User: The target is a STAS domain-containing protein from Mycobacteriaceae.

Target sequence: MSQNRPDEGDGDDVETSDPPEGWYVEHYSVGHLVVVAVNGEVDALTAPRLTTAIREARAAAPEAGLIVDLPRVEFLASAGVTALLATRNQVPPSTPFGVVAGGSARRSMSVLGLDSVIALYRTVDEALTDTADG

Starting minibinder sequence: SREKRRKAMKQFREFVAKNGEGFPEYFAEEARIYEEKLRKAGGLSEEEIREKMKELRKAQARLKRAMLSNVYEYLLQNN

A model of the two together, with the target as the first chain:
């Protein structure tokens, strides 16, 4: 059976369309860090935009450590985890890289053991403190 | 070096022992949330939902392989 939708032409099952209404990502500097903050979920639809925003933030502050802030994510989907792993591989090991997330998202990441390769923080302030001492 | 590889492999085995049970739990929870979202949105037949869940399972298999590979590579770099 065909998986194509008529209203999208002959497109495939991969969605790269516009993000949900109200969804956005931005970046800003805080001390020695650049923070990429996502307002909304990170899933197959939005993960590519997160990846682009990370690239832009790193280009704007190439010497900064990187924090991805996920304040509205309740469960980090596989596409989001994949994007963070790809970012880990691109950021030099000596450059700080971490994720700020709330309870449910932190639990899903910890269950995967993602905290073994990417630092997890409860707040941006925690990340600033942890990376400034190092 | 051979010593770096031995240390990384020991740490990798410890990672798998500690976290290997977590992959099924994470994937099952992801699948449950995704299916609930699909059904709540409406407009999909049972066959269409099954196809989207099949696509998710493929993405999950890719993530599992990527996660294990990335952990091992990270451990090699940091020893």
């Amino acid at each position: 059976m065909s998986q194509n939708r008529p209203d999208e032409g002959d497109g495939d099952d991969v969605e790269t369309s516009d993000p949900p209404e109200g969804w956005y990502v931005e970046h800003y500097s805080v001390g020695h860090l650049v923070v990429v903050a996502v307002n909304g979920e990170v899933d197959a639809l939005t993960a590519p935009r997160l990846t682009t925003a990370i690239r832009e933030a790193r280009a704007a502050a190439p010497e900064a450590g990187l924090i991805v802030d996920l304040p509205r994510v309740e469960f980090l989907a596989s596409a989001g985890v994949t994007a963070l792993l790809a970012t880990r591989n691109q950021v030099p090991p000596s450059t700080p890289f971490g994720v700020v997330a709330g309870g449910s998202a932190r639990r899903s990441m910890s269950v995967l053991g993602l905290d073994s390769v990417i630092a997890l923080y409860r707040t941006v302030d925690e990340a600033l403190t942890d990376t400034a001492d190092g | 070096s051979r010593e770096k590889r031995r240390k990384a492999m020991k740490q990798f085995r410890e990672f798998v022992a500690k976290n290997g049970e977590g992959f099924p739990e994470y994937f099952a929870e992801e699948a449950r949330i995704y299916e609930e979202k699909l059904r709540k949105a409406g407009g999909l037949s049972e066959e269409e939902i099954r196809e989207k869940m099949k696509e998710l399972r493929k993405a999950q298999a890719r993530l599992k392989r990527a996660m294990l590979s990335n952990v091992y590579e990270y451990l090699l770099q940091n020893n």

Reply: Every structure and every effect on binding described here is a computer prediction, not a measurement.

User: The first candidate carries E30D in the binder's first helix. What does shortening this acid do?

Reply: Binder Glu30 packs against target Phe75, Ala77 and Ser78, and hydrogen-bonds to the backbone and side chain of Ser78. The candidate is predicted to bind more tightly and becomes the current lead. Asp30 gives up Ala77 but keeps the rest, while binder Tyr26 gains packing on Ser78. The shorter acid may let the helix settle closer.

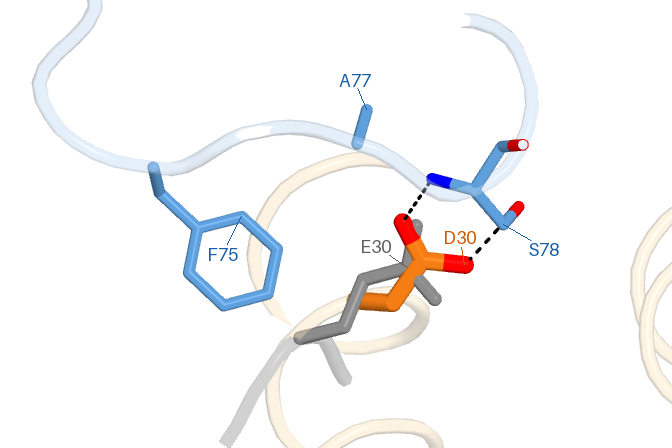
E30D by target Phe75, Ala77 and Ser78, with the old side chain gray, the new one orange and target residues blue. In every panel, a dashed line is a polar contact in that particular model; only those that persist from model to model count as bonds in the text.

User: What about Y34I, a turn further along?

Reply: Binder Tyr34 only grazes target Ala44. The modelled interface deteriorates, so tyrosine stays. Ile34 makes no lasting target contact. So faint a contact hardly explains the result, though the ring might also support the binder's own fold.

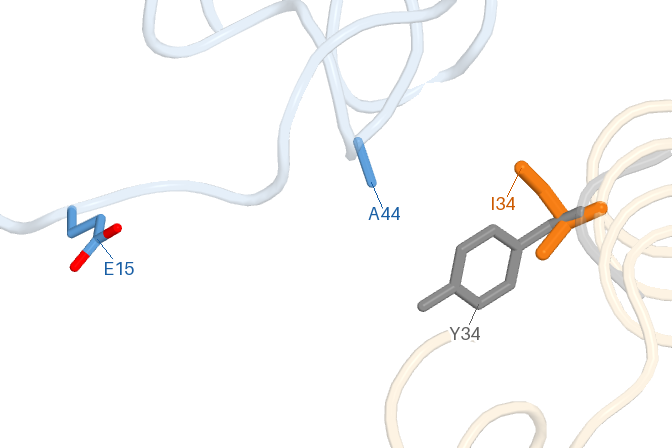
Y34I with target Glu15 and Ala44.

User: And D30T, K37A and R65M together?

Reply: Binder Asp30 holds target Ser78 and Phe75, Lys37 forms a salt bridge with target Asp43, and Arg65 has no regular partner. This candidate is expected to be a much weaker binder and is dropped. It cannot be placed reliably on the target, so its contacts are unknown. Removing the acid and the salt bridge together is a plausible cause, but no single mutation can be blamed.

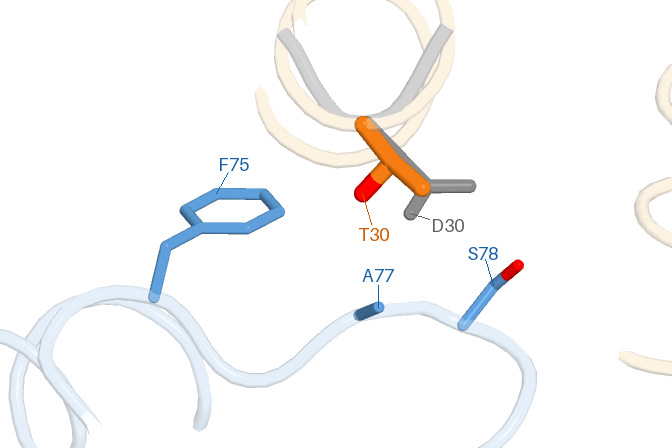
D30T, overlaid on the earlier design's pose, with target Phe75, Ala77 and Ser78.

User: How does M67I fare, in the second helix?

Reply: Binder Met67 rests on target Leu85 and Leu114. The mutation is predicted to boost binding, making this the current lead. Ile67 keeps Leu114 and trades Leu85 for Leu112. A stiffer, branched side chain may fit this hydrophobic patch better in the present pose.

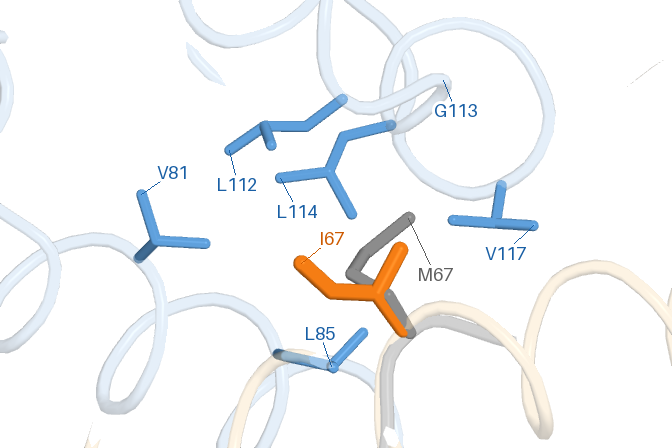
M67I among target Leu85, Leu112 and Leu114.

User: What happens with S45G?

Reply: Binder Ser45 lies in the loop between the helices, with no persistent target contact. Predicted binding is about the same, and serine is kept. Gly45 also stays clear of the target, so any added flexibility seems unimportant.

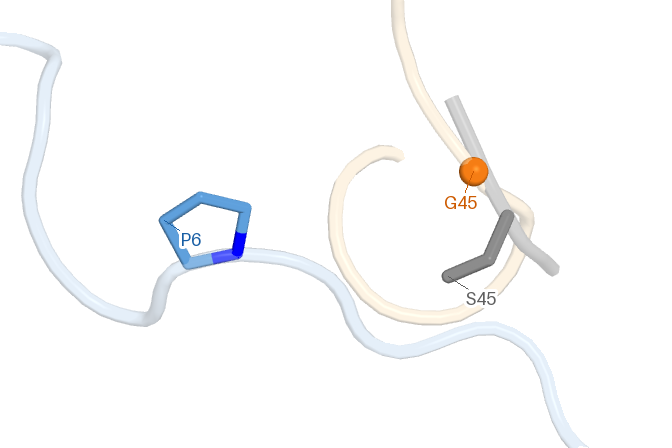
S45G with target Pro6.

User: E55R reverses a charge. Does that matter?

Reply: Binder Glu55, in the second helix, has no steady partner on the target. The modelled interface is essentially unchanged, so the current lead stands. Arg55 brushes target Asp13, probably too fleetingly for the opposite charges to help.

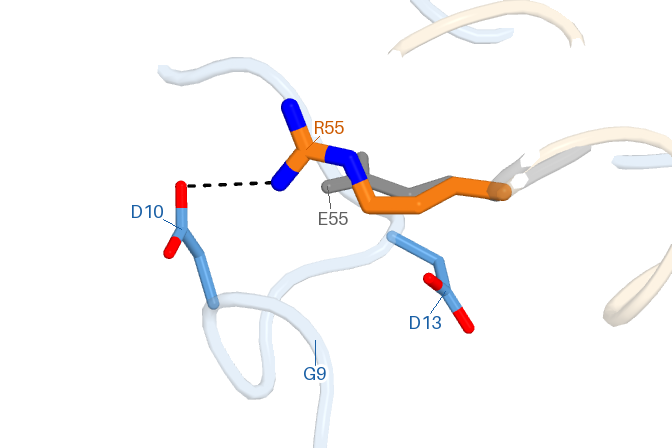
E55R with target Gly9, Asp10 and Asp13.

User: What about combining F23M, E48Q and Q60S?

Reply: Binder Phe23 packs on target Leu112, Glu48 is away from the interface, and Gln60 skims target Ser78. The candidate is a comparable predicted binder and is not adopted. Met23 still covers Leu112, now joined by binder Phe27, while Gln48 and Ser60 behave like their predecessors. Leu112 appears to accept a nonaromatic hydrophobic partner.

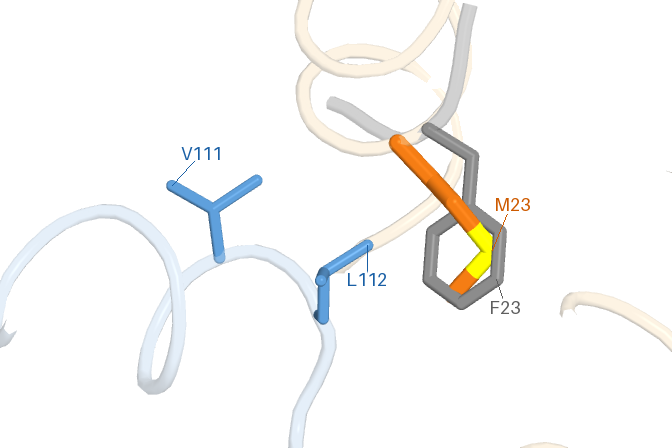
F23M beside target Val111 and Leu112.

User: And L56Q?

Reply: Binder Leu56 makes only glancing contact with target Ser78. Binding is predicted to stay level, and leucine remains. Gln56 does hydrogen-bond to Ser78, but a bond at the edge of an interface may do little more than replace one to water.

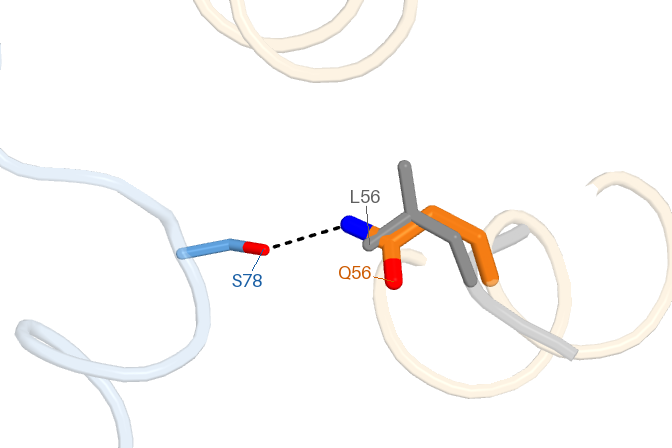
L56Q near target Ser78.

User: What does D30L do?

Reply: Binder Asp30 hydrogen-bonds to target Ser78 and packs on it and Phe75. This candidate is predicted to bind far more weakly and is discarded. Leu30 packs on Phe75 and Ala77 but cannot accept hydrogen bonds. The pose shifts, and the binder loses its Lys37 salt bridge and Tyr26's packing on Ser78. New contacts, such as binder Phe15 with target Ser116, do not compensate, suggesting that the acid anchors the helix.

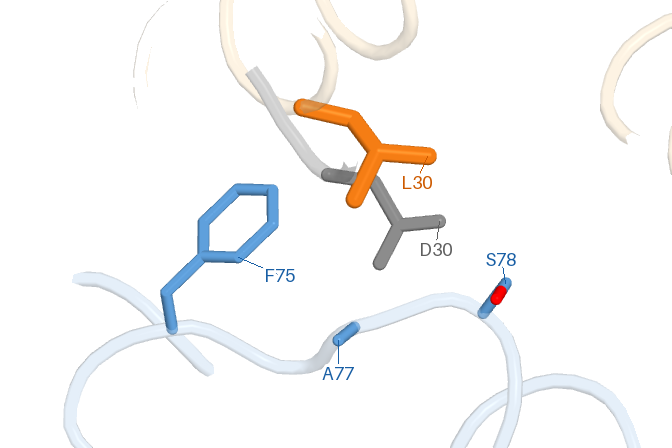
D30L with target Phe75, Ala77 and Ser78.

User: How about R2E, D30E and L63N together?

Reply: Binder Arg2 has no stable target contact, Asp30 bonds to target Ser78, and Leu63 packs on target Ser78, Val81 and Thr82. The modelled interface improves, and this becomes the current lead. Glu2 stays off the target, Glu30 preserves the Ser78 bonds, and Asn63 hydrogen-bonds to Ser78 and Thr82.

The pose shifts too. Binder Asn19 meets target Leu112 and Gly113, Phe27 meets Ser78, and Ile67 leaves Leu112 and Leu114, now lying on Val81 and Leu85. Pairing an amide with the target's hydroxyls plausibly helps, though the three mutations cannot be credited separately.

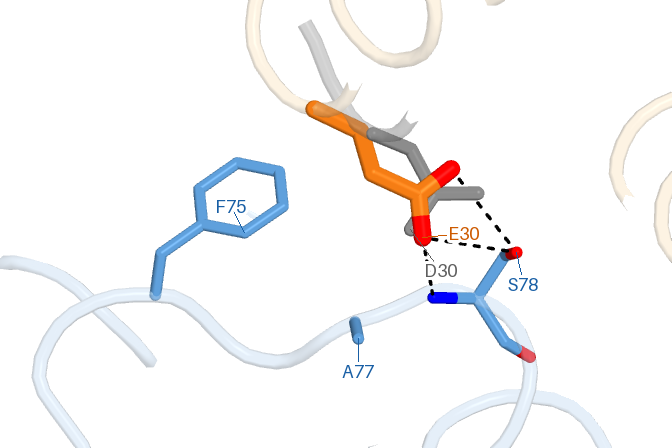
D30E with target Phe75, Ala77 and Ser78.

User: What about Q77R, near the binder's end?

Reply: Binder Gln77 hydrogen-bonds to the backbone of target Asn89. Predicted binding hardly moves, so glutamine is retained. Arg77 bonds to the backbone of Arg88, Asn89 and Val91, and packs on Asn89 and Pro93. The cost of immobilizing a long, exposed side chain may offset those additions.

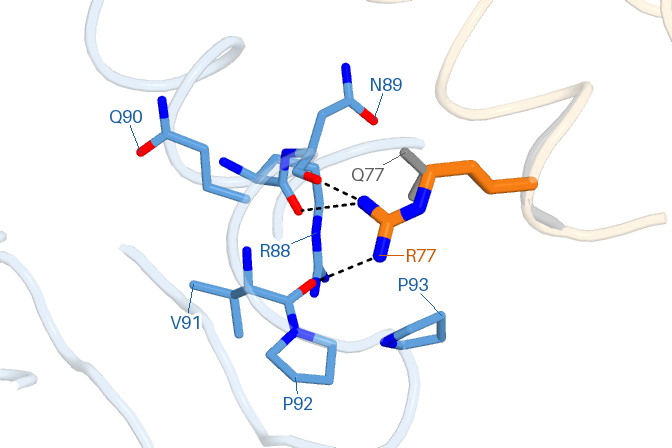
Q77R with target Arg88, Asn89, Val91 and Pro93.

User: And Y26D with I67Q and E73R?

Reply: Binder Tyr26 packs on target Phe75, Ser78, Ser108 and Leu112, and hydrogen-bonds to the backbone of Leu76 and Ser78. Ile67 lies on target Val81 and Leu85, and Glu73 on Asn89. The candidate is a far poorer predicted binder and is set aside.

Asp26 keeps only the Phe75 and Leu112 contacts. Gln67 keeps its packing and adds bonds to Thr82 and the Ser78 backbone, while Arg73 still meets Asn89. Swapping a well-enclosed ring for a small charge is the likeliest cause, although a polar residue at 67 could contribute.

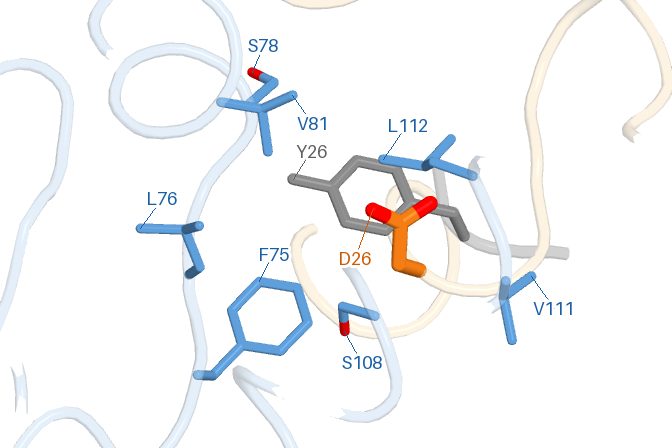
Y26D with target Phe75, Leu76, Ser78, Ser108 and Leu112.

User: What does N78M change?

Reply: Binder Asn78 just reaches target Pro93. The candidate is expected to bind about as well, leaving the current lead in place. Met78 finds no lasting contact, so this position probably contributes little.

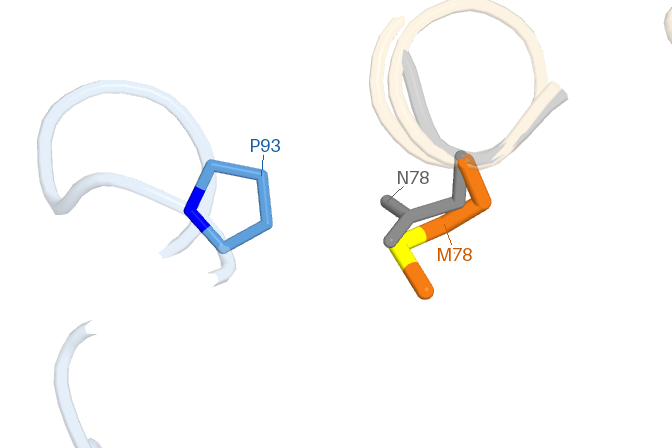
N78M near target Pro93.

User: How does a ring fare in I33F?

Reply: Binder Ile33 packs on target Phe75. The modelled interface holds steady, and isoleucine stays. Phe33 keeps Phe75 and adds Glu74, while binder Phe15 picks up target Leu114. Isoleucine may already cover the useful surface.

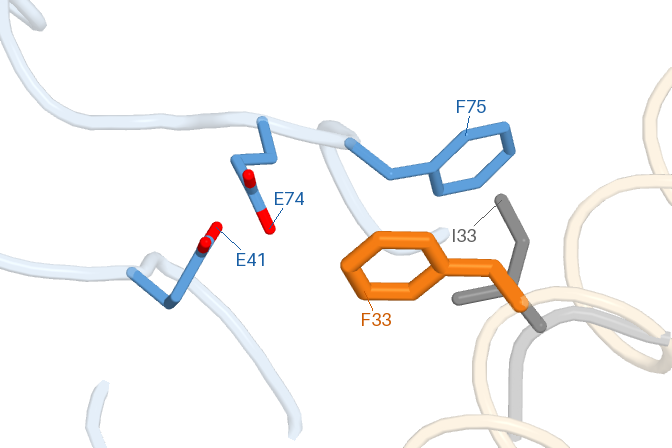
I33F with target Glu41, Glu74 and Phe75.

User: And adding a hydroxyl with F23Y?

Reply: Binder Phe23 sits against target Leu112. Predicted binding is much the same, so the mutation is not kept. Tyr23 retains the packing and bonds to Leu112's backbone, but binder Asn19 loses its contact there. Packing seems to be what counts, as with methionine earlier.

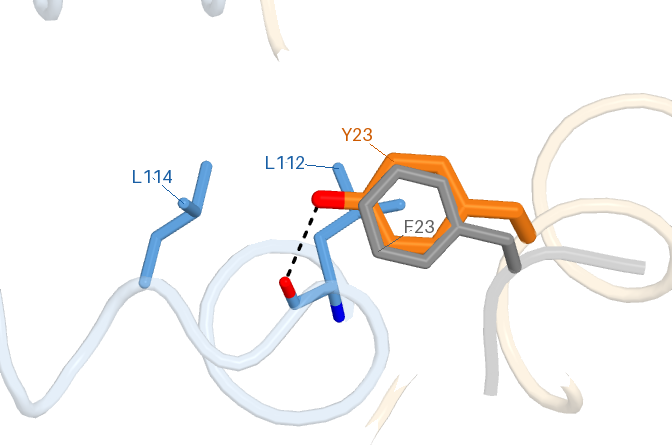
F23Y beside target Leu112 and Leu114.

User: What does E30L do in this pose?

Reply: Binder Glu30 packs on target Phe75 and Ser78 and hydrogen-bonds to the latter. The mutation is predicted to diminish binding and is rejected. Leu30 touches Phe75 and Ala77 but abandons Ser78, and binder Asn63 loses its bond to target Thr82. Binder Val71 gains target Leu85, but packing again seems a poor substitute for the acid's bonds.

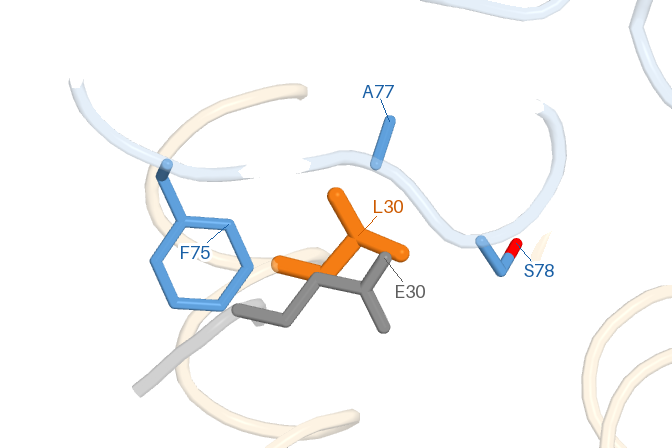
E30L with target Phe75, Ala77 and Ser78.

User: What about going back with I67M?

Reply: Binder Ile67 contacts target Val81 and Leu85. The result is an equivalent predicted binder, so Ile67 carries on. Met67 keeps that packing and reaches Ser78, and binder Phe15 gains target Leu114. Isoleucine's earlier advantage may have depended on the earlier pose.

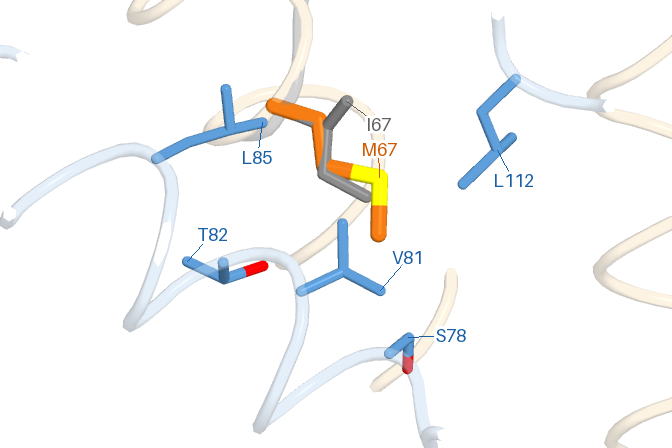
I67M with target Ser78, Val81 and Leu85.

User: And E30T, which puts a hydroxyl in place of the acid?

Reply: Binder Glu30 bonds to the backbone and side chain of target Ser78, beside Phe75. The candidate is expected to be a weaker binder, so glutamate remains. Thr30 touches only Phe75. Binder Tyr26 also loses Phe75, and Asn63 its bond to Thr82. Threonine probably lacks the reach and charge to hold Ser78.

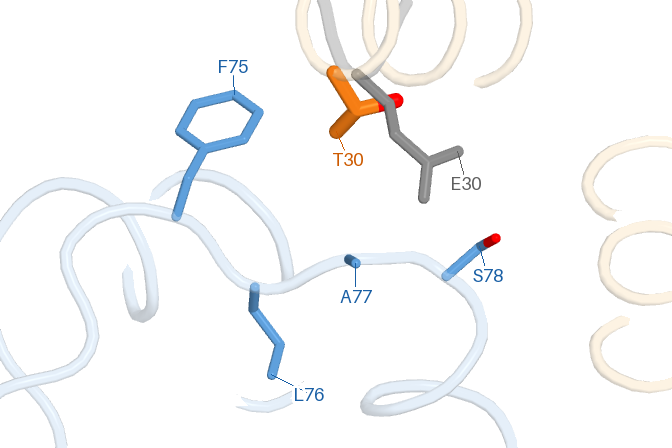
E30T with target Phe75, Leu76, Ala77 and Ser78.

User: What about the charge swap E29K?

Reply: Binder Glu29 leans on target Phe75. No real change in binding is predicted, and the current lead stands. Lys29 packs there too, suggesting that the side chain's carbon stretch matters more than its charge.

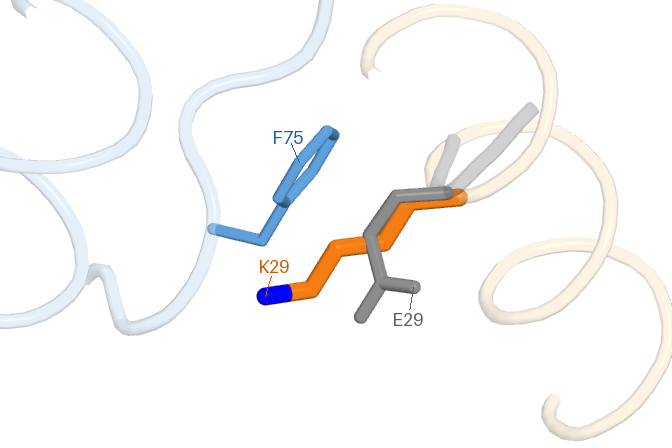
E29K beside target Phe75.

User: Which design comes out best, and what does this target want?

Reply: The best carries R2E, L63N and M67I, with position 30 back at glutamate. It is predicted to bind far more tightly than the starting design, with a confidently modelled interface.

Final sequence: SEEKRRKAMKQFREFVAKNGEGFPEYFAEEARIYEEKLRKAGGLSEEEIREKMKELRKAQARNKRAILSNVYEYLLQNN

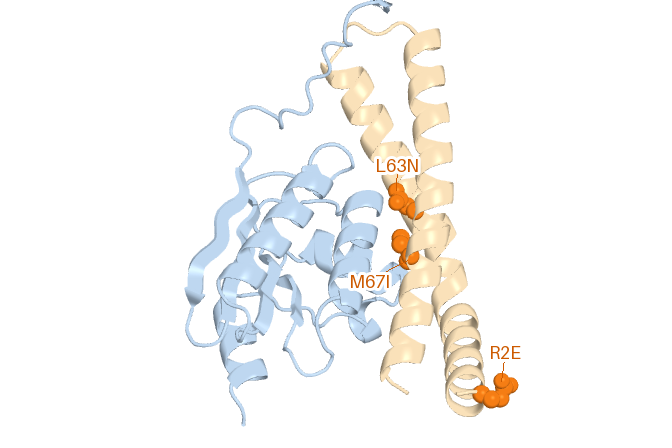
The final complex, with the target pale blue, the binder pale orange and side chains that differ from the start as orange spheres.

Above all, the predictions favor an acid, Asp or Glu, at binder position 30, hydrogen-bonded to target Ser78. They also favor keeping Tyr26, which packs between target Phe75 and Leu112 while bonding to the backbone, and Asn63 facing target Ser78 and Thr82, though neither is changed on its own.

Around that center, hydrophobic packing suits the target: Phe, Tyr or Met at binder position 23 against Leu112, Ile or Phe at 33 against Phe75, and Ile or Met at 67 against Val81 and Leu85. Binder Asn70, Tyr74 and Gln77 extend the interface through hydrogen bonds with target Asn89.

The predictions argue against leucine or threonine at 30, isoleucine at 34 and, less certainly, aspartate at 26. Extra hydrogen bonds or reversed charges at the rim are tolerated but bring no predicted gain.